# A minibinder against an oomycete Glu/Gln-tRNA synthetase domain

The binder covers a surface built around a short β-strand of the target, with hydrophobic side chains on one side and a more polar, partly acidic patch on the other. The target is a protein from Oomycota containing a glutamyl/glutaminyl-tRNA synthetase class Ib catalytic domain.

Target sequence: PTKGGPHGPYIQSQRLPIYKEHAEKLVECGHAYRCFCTPERLSNLRASQTRHGEATMYDRACLGLTEQEIAERVARGDAHTIRLKIPEGKTVVKDLLRGYVQFDHAGIDDQVLMKSDGYPTYHLANVIDDHAMEISHVIRGEEWLPSTPKHVILYKALGFQPPQFAHLGLLLNEDRTKLSKRQGDVAVEDF

Starting binder, 64 residues: SYLDRVMSAKSPEEALDIVREAERNGENFLGKLPPIRINEKNPKKPKRITKSEPIYLVEIKEEQ

Backbone model:
Amino acid sequence: PTKGGPHGPYIQSQRLPIYKEHAEKLVECGHAYRCFCTPERLSNLRASQTRHGEATMYDRACLGLTEQEIAERVARGDAHTIRLKIPEGKTVVKDLLRGYVQFDHAGIDDQVLMKSDGYPTYHLANVIDDHAMEISHVIRGEEWLPSTPKHVILYKALGFQPPQFAHLGLLLNEDRTKLSKRQGDVAVEDF
Amino acid sequence: SYLDRVMSAKSPEEALDIVREAERNGENFLGKLPPIRINEKNPKKPKRITKSEPIYLVEIKEEQ
Repeated sequence: PTKGGPHGPYIQSQRLPIYKEHAEKLVECGHAYRCFCTPERLSNLRASQTRHGEATMYDRACLGLTEQEIAERVARGDAHTIRLKIPEGKTVVKDLLRGYVQFDHAGIDDQVLMKSDGYPTYHLANVIDDHAMEISHVIRGEEWLPSTPKHVILYKALGFQPPQFAHLGLLLNEDRTKLSKRQGDVAVEDF
Repeated sequence: SYLDRVMSAKSPEEALDIVREAERNGENFLGKLPPIRINEKNPKKPKRITKSEPIYLVEIKEEQ
């Protein structure tokens, strides 16, 4: 067990109100949106995209809903997620080992932040918790680099300062483009 | 090991120097290990987040 401190509680089930409050604020300010798409619809979308050689990305169907439609669905208790709305543009990550690495937002999926069961994805939880614990530096293997731009976007959307990153790997002589294509992070966080 | 040295580092700068040394020597000691997290205000206790419990358990101490 951990001692209490200025940033508690420290157990995820006890932190659910914190994640929910932040996710709701992101929706209110337009940095996130509710997604009522069923698991079946999402699975069919991914299958279709794969068959057509397309990147598997959410198609933003729920951005077309009016505020009234959303309010009605929420009021009747429809299951939904909260997704980060990736802005147009680019993110430059200043990596302490790799230097500046630029990521085009067009390739970044509107990642689920809050799941329909009321629990956050690890992306939301990690960002909020690292900020709460005043993490200044994150050192990790280079395979984590492709997920970094969405975390930077999320930090900024929450009004937090991102930590400094250092990514180490055996891929020092390879094109960063090849490393980006090896992203598996999306599958871990979607559900 | 490089990991032991990093986890014992007394500053982010010391930790980064060790990581750079590993890079120069072609040693990827981080591989698939969980990220190492450093709070520069308390650098003696780098943290890892375990895969089986995505919520961290972190001992926070105030040194006075």

All structures here are computed, as is every judgment that a change strengthens, weakens or preserves binding. In the starting model, the binder's second helix lies against target Leu96, Leu97, Ile139 and Leu168, while binder Ile36 to Ile38 pair with the target strand. Each step applies several mutations to the parent, the best design so far. Mutated residues are always the binder's, and the residues they contact are the target's.

## The binder's loops

Step 1 changes Asn28 to Pro, Gly31 to Ser and Pro35 to Arg, all in the loop leading into the binder's strand. Asn28 rests on target Leu170, Gly31 grazes Glu143, and Pro35 sits against Arg140 and Trp144. The binder carrying these mutations is predicted to bind far less well than the parent, and no reliable pose emerges. An arginine beside target Arg140 could be repelled, although either of the other mutations might distort the loop.

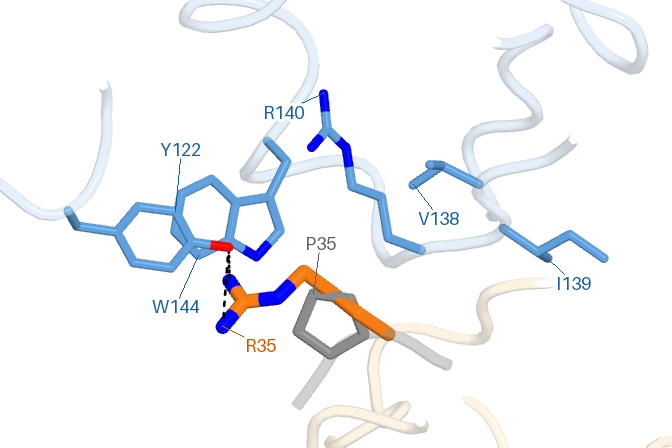
Pro35 to Arg near target Arg140 and Trp144, with the old side chain in gray, the new one in orange and target residues in blue. Only one of the repeated predictions is pictured each time, with dashes for its possible hydrogen bonds; the text goes by what most predictions agree on, which may be fewer bonds.

Step 2 changes Glu27 to Asp, Glu59 to Lys and Ile60 to Pro. Glu27 skims target Leu168, while in the tail Glu59 has no lasting contact and Ile60 lies on Tyr10. Of the two designs, the variant is the better predicted binder, and it becomes the parent. Asp27 still skims Leu168, Lys59 brushes Gln12, and Pro60 leaves the surface. The pose moves, bringing binder Asn28 against Leu168 and letting the backbone of binder Lys32 hydrogen-bond to Glu143. The benefit may come from this reseating.

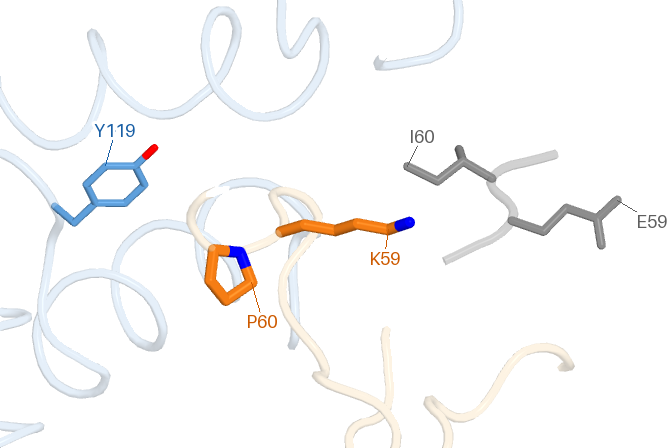
Ile60 to Pro and Glu59 to Lys, with target Tyr119 and the old binder overlaid on the new pose.

## The strand and the Asp130 patch

Step 3 changes Pro12 to Tyr, Phe29 to Ile and Arg37 to Met. Pro12, in the second helix, contacts target His137, and Phe29 lies on Leu168. Arg37 reaches from the strand across Ile135 to form a salt bridge with Asp130 and a hydrogen bond with Asn126. With these mutations, the modelled complex is much weaker, and the binder cannot be placed with confidence. Methionine is long but uncharged, so it cannot replace the salt bridge. The other mutations also reshape packing sites and may share the blame.

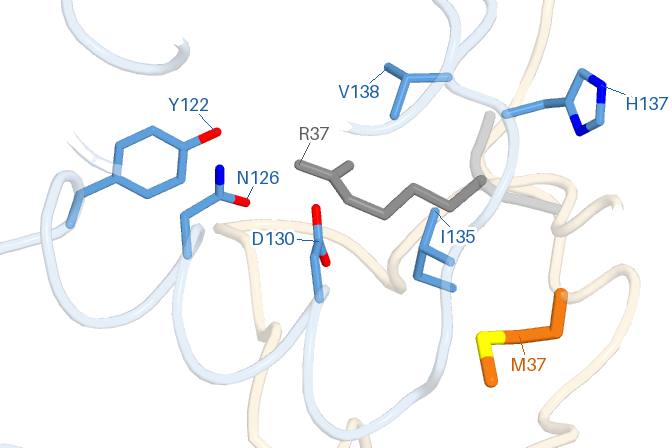
Arg37 to Met near target Asn126, Asp130 and Ile135, with the variant overlaid on the parent's pose.

Step 4 combines Arg37 to Thr with Asn39 to Arg and Lys41 to Arg, just beyond the strand. Arg37 pairs with target Asp130, Asn39 hydrogen-bonds to the Met133 backbone and touches Glu134, and Lys41 forms a salt bridge with Glu134. The combination hurts predicted binding severely. Thr37 reaches only Ile135, Arg39 keeps Glu134 but loses the hydrogen bond, and Arg41 finds no stable partner. The binder also moves and loses its bond to Glu143. Nearby positive charge apparently cannot stand in for these specific polar contacts.

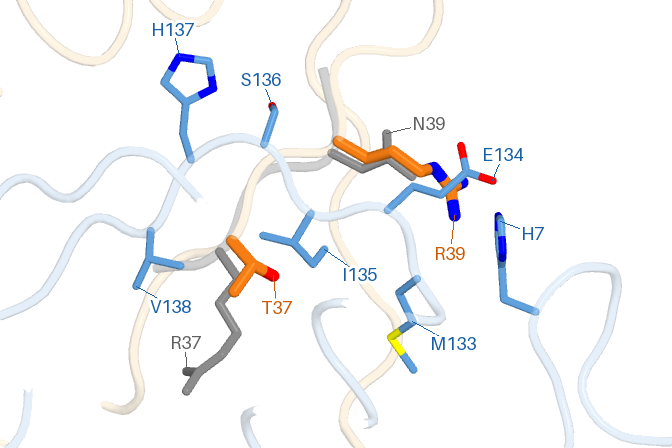
Arg37 to Thr and Asn39 to Arg beside target Met133, Glu134 and Ile135.

Step 5 changes Lys32 to Glu, Arg37 to Pro and Lys47 to Glu. The Lys32 backbone bonds to target Glu143, Arg37 engages Asp130, and Lys47, in a later loop, rests on Met133. Predicted affinity falls sharply relative to the parent, with no dependable pose. Proline removes the salt bridge and suits a strand poorly, and the new glutamates bring negative charge toward acidic parts of the target. Any of these could contribute.

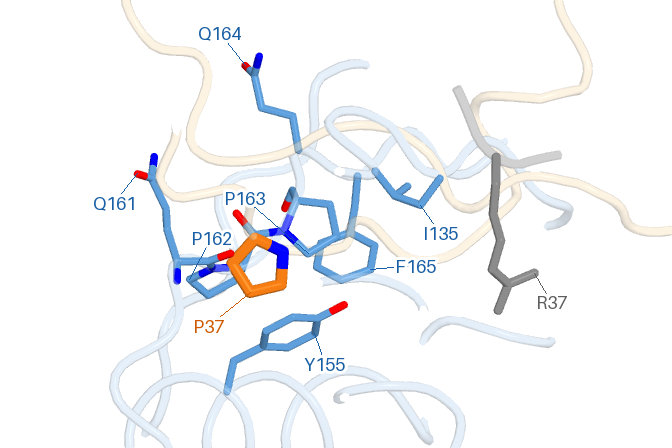
Arg37 to Pro with target Ile135, Tyr155 and Phe165, the variant overlaid on the parent's pose.

## The Leu168 patch and the strand's flanks

Step 6 changes Glu23 to Trp, Leu33 to Val and Asn39 to Leu. Glu23, in the second helix, lies on target Leu168, Leu33 grazes Trp144, and Asn39 bonds to the Met133 backbone. This binder is predicted to underperform the parent by a wide margin. Trp23 spreads over Leu97, Leu168 and Leu172, Val33 loses contact, and Leu39 lies against Glu134 and Ile135. The hydrogen bonds to Met133 and Glu143 disappear as the pose changes, and the added hydrophobic contact seems not to compensate.

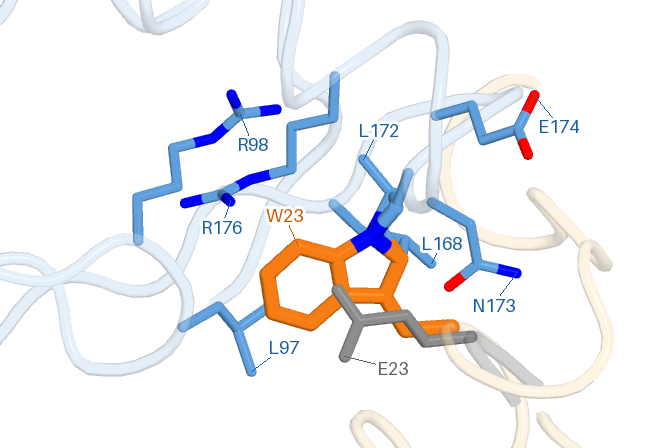
Glu23 to Trp among target Leu97, Leu168 and Leu172.

Step 7 changes Asn28 to Asp and Glu40 to Val. Asn28 touches target Leu168 and Leu170, while Glu40 lies against Ser136 and His137 and bonds to Ser136 through its backbone. Between parent and variant, the prediction strongly favors the parent. Asp28 retains only Leu170, Val40 keeps only its packing against Ser136, and binder Asn39 slips off Glu134. A charge beside the leucines and a branched residue at the strand's exit are both plausible causes.

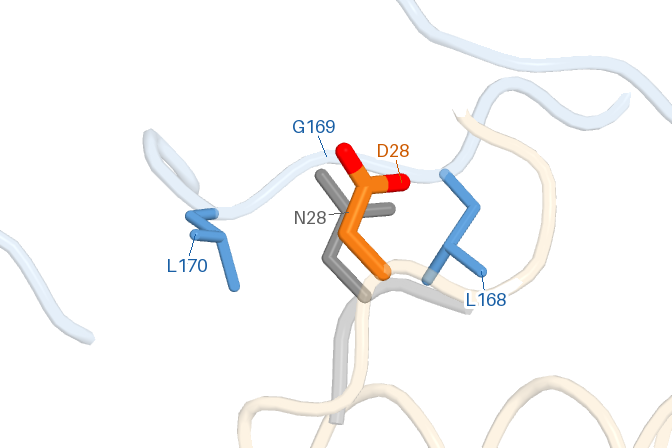
Asn28 to Asp beside target Leu168, Gly169 and Leu170.

Step 8 changes Arg37 to Thr, Lys41 to Tyr and Lys61 to His. Arg37 and Lys41 form salt bridges with target Asp130 and Glu134 respectively, while Lys61 is free in the tail. The resulting complex is predicted to be weaker. Thr37 again reaches only Ile135, Tyr41 settles on Ser136, and His61 stays unengaged. The bond to Glu143 is lost, although binder Glu23 gains a salt bridge with Arg98. The penalty is smaller than in step 4, which suggests that the mutations accompanying Thr37 also matter.

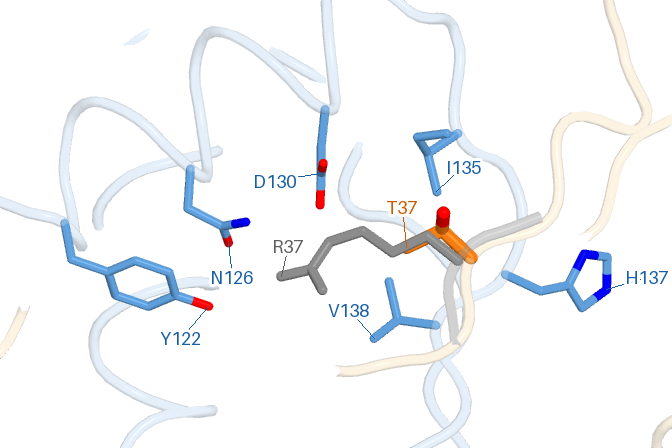
Arg37 to Thr near target Asn126, Asp130 and Ile135.

Step 9 changes Asn28 to Val, Val58 to Thr and Glu62 to Asp. Asn28 contacts target Leu168 and Leu170, Val58 brushes Ile11, Gln12 and Arg15, and Glu62 has no regular partner. These mutations greatly harm predicted binding and leave the pose uncertain. Proline, aspartate and valine at position 28 have now each accompanied a large loss. Asparagine may support a loop conformation that they disfavor, though none is tested alone.

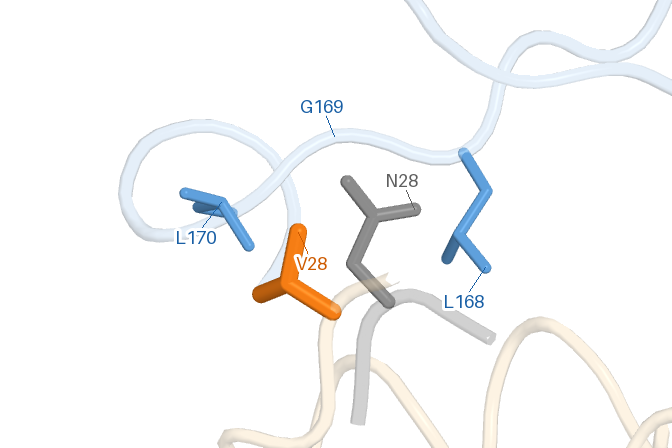
Asn28 to Val near target Leu168 and Leu170, with the variant overlaid on the parent's pose.

## The Glu143 loop and the binder's tail

Step 10 changes Lys32 to Gly, Pro54 to Arg and Leu57 to Gln. Lys32 bonds to target Glu143 through its backbone, Pro54 makes no sustained contact, and Leu57 grazes Ile11. Computed affinity increases, and the variant becomes the parent. Gly32 keeps the hydrogen bond, so that bond does not need the lysine side chain. In the altered pose, Gln57 lies on Tyr122, Arg54 brushes the same ring, and binder Asn28 leaves Leu168. A more flexible loop or a repositioned tail could explain the gain.

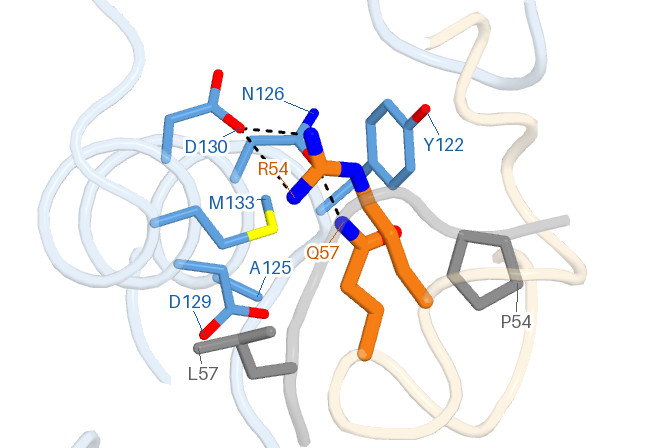
Leu57 to Gln and Pro54 to Arg near target Tyr122 and Ala125, with the old binder overlaid on the new pose.

Step 11 changes Pro46 to Val, Gln57 to Leu and Glu63 to Asp. Pro46 has no steady partner, Gln57 rests on target Tyr122, and Glu63 hydrogen-bonds to Ser116. The binder carrying these mutations roughly matches the parent in predicted binding, and the parent is retained. Val46 remains free, Leu57 moves to Pro120, and Asp63 loses Ser116. These tail contacts appear exchangeable, so Gln57 is unlikely to explain the previous gain by itself.

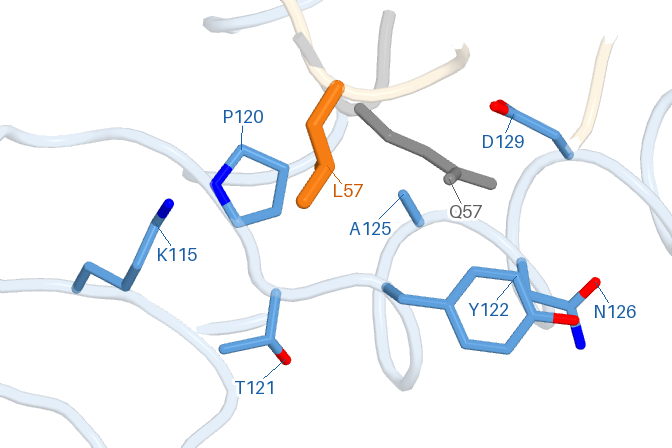
Gln57 to Leu near target Pro120 and Tyr122.

Step 12 changes Gly31 to Lys and Lys59 to Arg. Gly31 grazes target Glu143, and Lys59 makes no lasting contact. Of the pair, the variant is expected to bind better, and both mutations are carried forward. Lys31 still only grazes Glu143, Arg59 stays free, and binder Asn28 leaves Leu170. Lysine may be attracted to the nearby glutamate, but no salt bridge appears, and the contacts do not explain the improvement.

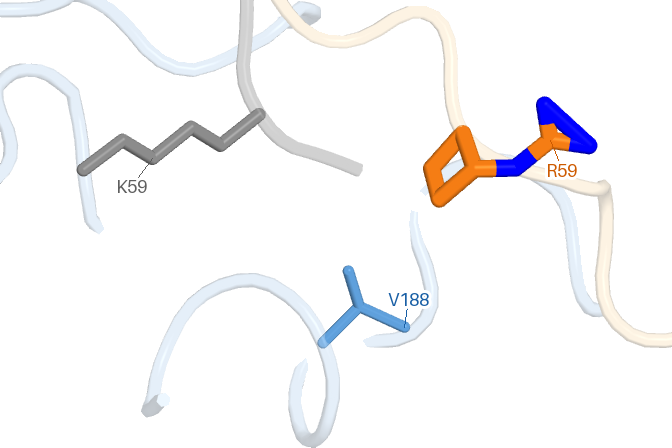
Lys59 to Arg with target Val188, the old binder overlaid on the new pose.

## The hydrophobic face and its rim

Step 13 changes Glu23 to Asp, Phe29 to Trp and Ser52 to Val. Glu23 contacts target Leu168 and Leu171, Phe29 lies on Leu168, and Ser52, in a loop, skims Ile11. With these mutations, the modelled complex is weaker. Asp23 trades Leu171 for Leu97 and a salt bridge with Arg98, Trp29 stays on Leu168, and Val52 reaches Met133 and Ile135. Binder Val19 leaves Leu168 for Leu97 and Ile139, and Arg20 loses Leu97. The helix may be seated less well despite its new salt bridge.

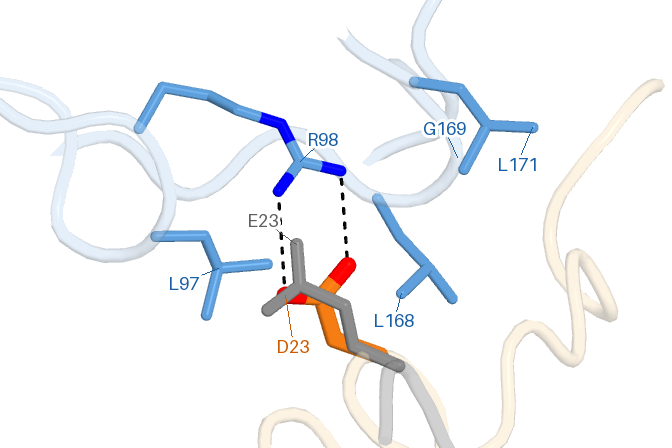
Glu23 to Asp near target Leu97, Arg98 and Leu168.

Step 14 changes two loop residues, Leu30 to Arg and Ile49 to Arg. Leu30 nestles among target Ile139, Arg140 and Leu168, while Ile49 has no stable contact. The pair is highly damaging to predicted binding. Arg30 forms a salt bridge with Glu143 and runs along Leu168 to Leu170, and Arg49 forms one with Asp129. However, position 30 no longer covers Ile139 or Arg140, and binder Gly32 loses its bond to Glu143. Exposed salt bridges probably repay little of the cost of removing a hydrophobic anchor.

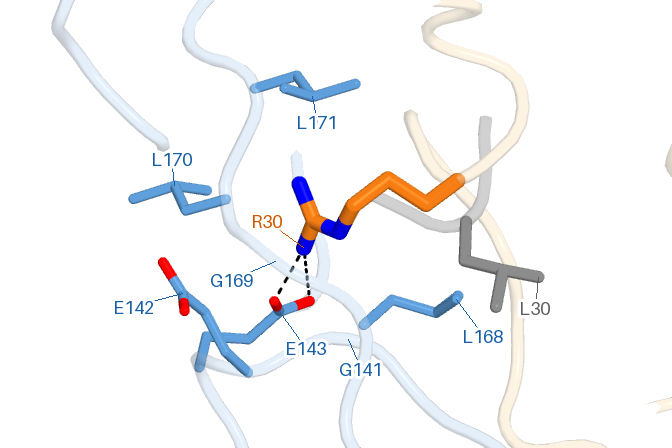
Leu30 to Arg near target Glu143, Leu168 and Leu170.

Step 15 changes Arg20 to Lys, Gly26 to Asp and Arg37 to Tyr. Arg20 rests on target Leu97, Gly26 brushes Leu170 from the loop after the helix, and Arg37 pairs with Asp130. Predicted affinity decreases relative to the parent. Lys20 preserves the Leu97 contact, while Asp26 loses touch with the target. Tyr37 lies against Asp130, Ile135 and Val138 but forms no salt bridge. As with the earlier replacements at 37, the missing charge is a likely contributor.

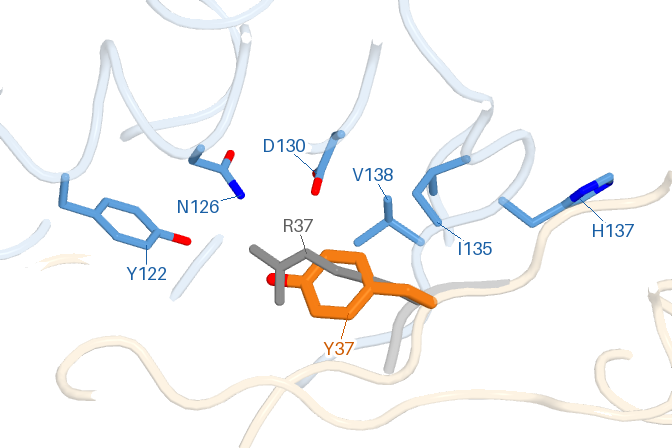
Arg37 to Tyr among target Asp130, Ile135 and Val138.

Step 16 changes Glu23 to Ile and Tyr56 to Thr. Glu23 lies on target Leu168 and Leu171, and Tyr56, in the tail, touches Ala125. This binder is predicted to perform about as well as the parent, which stays in place. Ile23 contacts Leu97 and Leu168, Thr56 lifts away, and binder Val19 takes over from Arg20 on Leu97. Position 23 thus seems not to need a charge. Medium-sized side chains may suit it better than the bulky tryptophan or short aspartate.

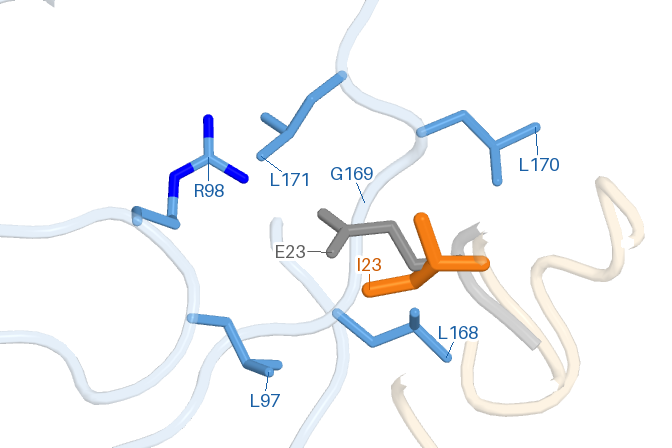
Glu23 to Ile near target Leu97, Leu168 and Leu171.

Step 17 changes Gly26 to Ile and Ile49 to Trp. Gly26 skims target Leu170, and Ile49 has no regular partner. In this comparison, the parent is by far the better predicted binder. Ile26 makes no lasting contact, and Trp49 settles on Met133. Binder Leu16 and Val19 gain contacts, but Glu23 loses Leu171, Phe29 loses Leu168 and Leu30 loses Ile139. The turn may need glycine to position these residues, consistent with step 15. Position 49, also changed in step 14, could equally contribute.

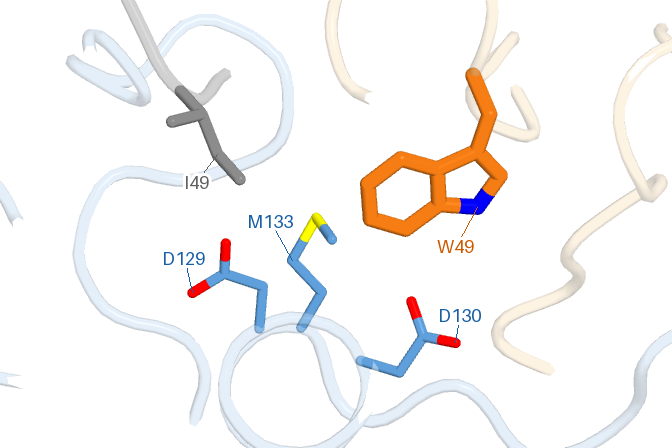
Ile49 to Trp near target Asp129, Asp130 and Met133, with the old binder overlaid on the new pose.

Step 18 changes Leu33 to His, Pro35 to Tyr and the terminal Gln64 to Asn. Leu33 grazes target Glu143 and Trp144, Pro35 sits against Arg140 and Trp144, and Gln64 is free. Once these mutations are introduced, the complex is predicted to be weaker. His33 loses contact, and the Asn64 backbone bonds to Arg83. Tyr35 keeps proline's partners, adds Tyr122 and Val138, and hydrogen-bonds to Tyr122 and Arg140. These richer contacts do not account for the loss, which may reflect proline's role in shaping the entry to the strand.

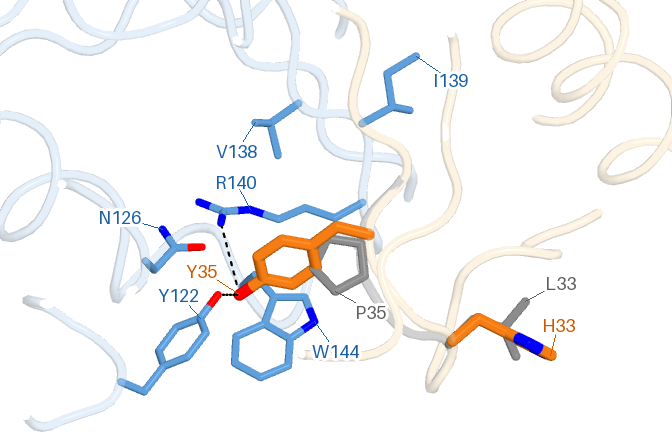
Pro35 to Tyr and Leu33 to His near target Tyr122, Arg140 and Trp144.

## The interface as a whole

The best design is the product of step 12. Relative to the start, it carries Glu27 to Asp, Gly31 to Lys, Lys32 to Gly, Pro54 to Arg, Leu57 to Gln, Glu59 to Arg and Ile60 to Pro. It is predicted to bind far better than the starting binder, with a confidently modelled interface.

Final sequence: SYLDRVMSAKSPEEALDIVREAERNGDNFLKGLPPIRINEKNPKKPKRITKSERIYQVRPKEEQ

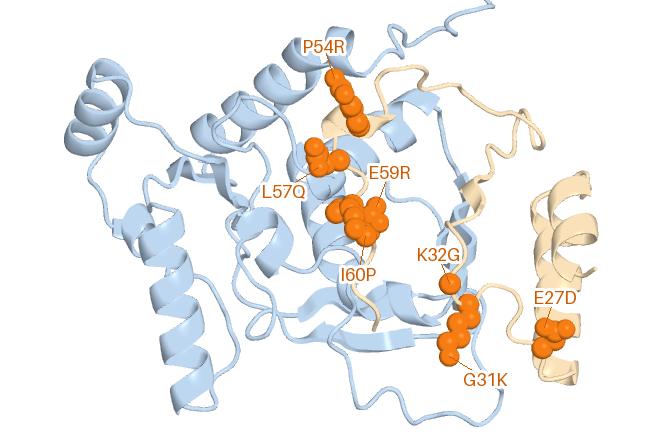
The final complex, with the target in pale blue, the binder in pale orange and side chains that differ from the start as orange spheres.

Because mutations always come in groups, the preference at any single position is an inference. The predictions favor a binder that pairs Ile36 and Ile38 with target Ser136 to Ile139, backbone to backbone. They favor a long, positive side chain at 37, since every variant lacking the arginine that reaches target Asp130 fares worse. Binder Asn39 and Glu40 extend the hydrogen bonding to target Met133 and Ser136, and the backbone at 32 bonds to Glu143.

On the hydrophobic side, the favored designs cover target Leu96, Ile139 and Leu168 with binder Leu16, Val19, Phe29 and Leu30. Position 23 accepts glutamate or isoleucine, and compact prolines at 12 and 35 sit against target His137 and Trp144 respectively.

The predictions disfavor a charge at 30, replacement of the likely loop-shaping residues Gly26, Asn28 and Pro35, and arginine or tryptophan at 49. Extra salt bridges or bulky side chains bring no evident benefit when they come at the expense of the central contacts. The predicted gains come instead from the periphery, at binder positions 27, 31 and 32 and in the tail, with the strand pairing and hydrophobic anchors left intact.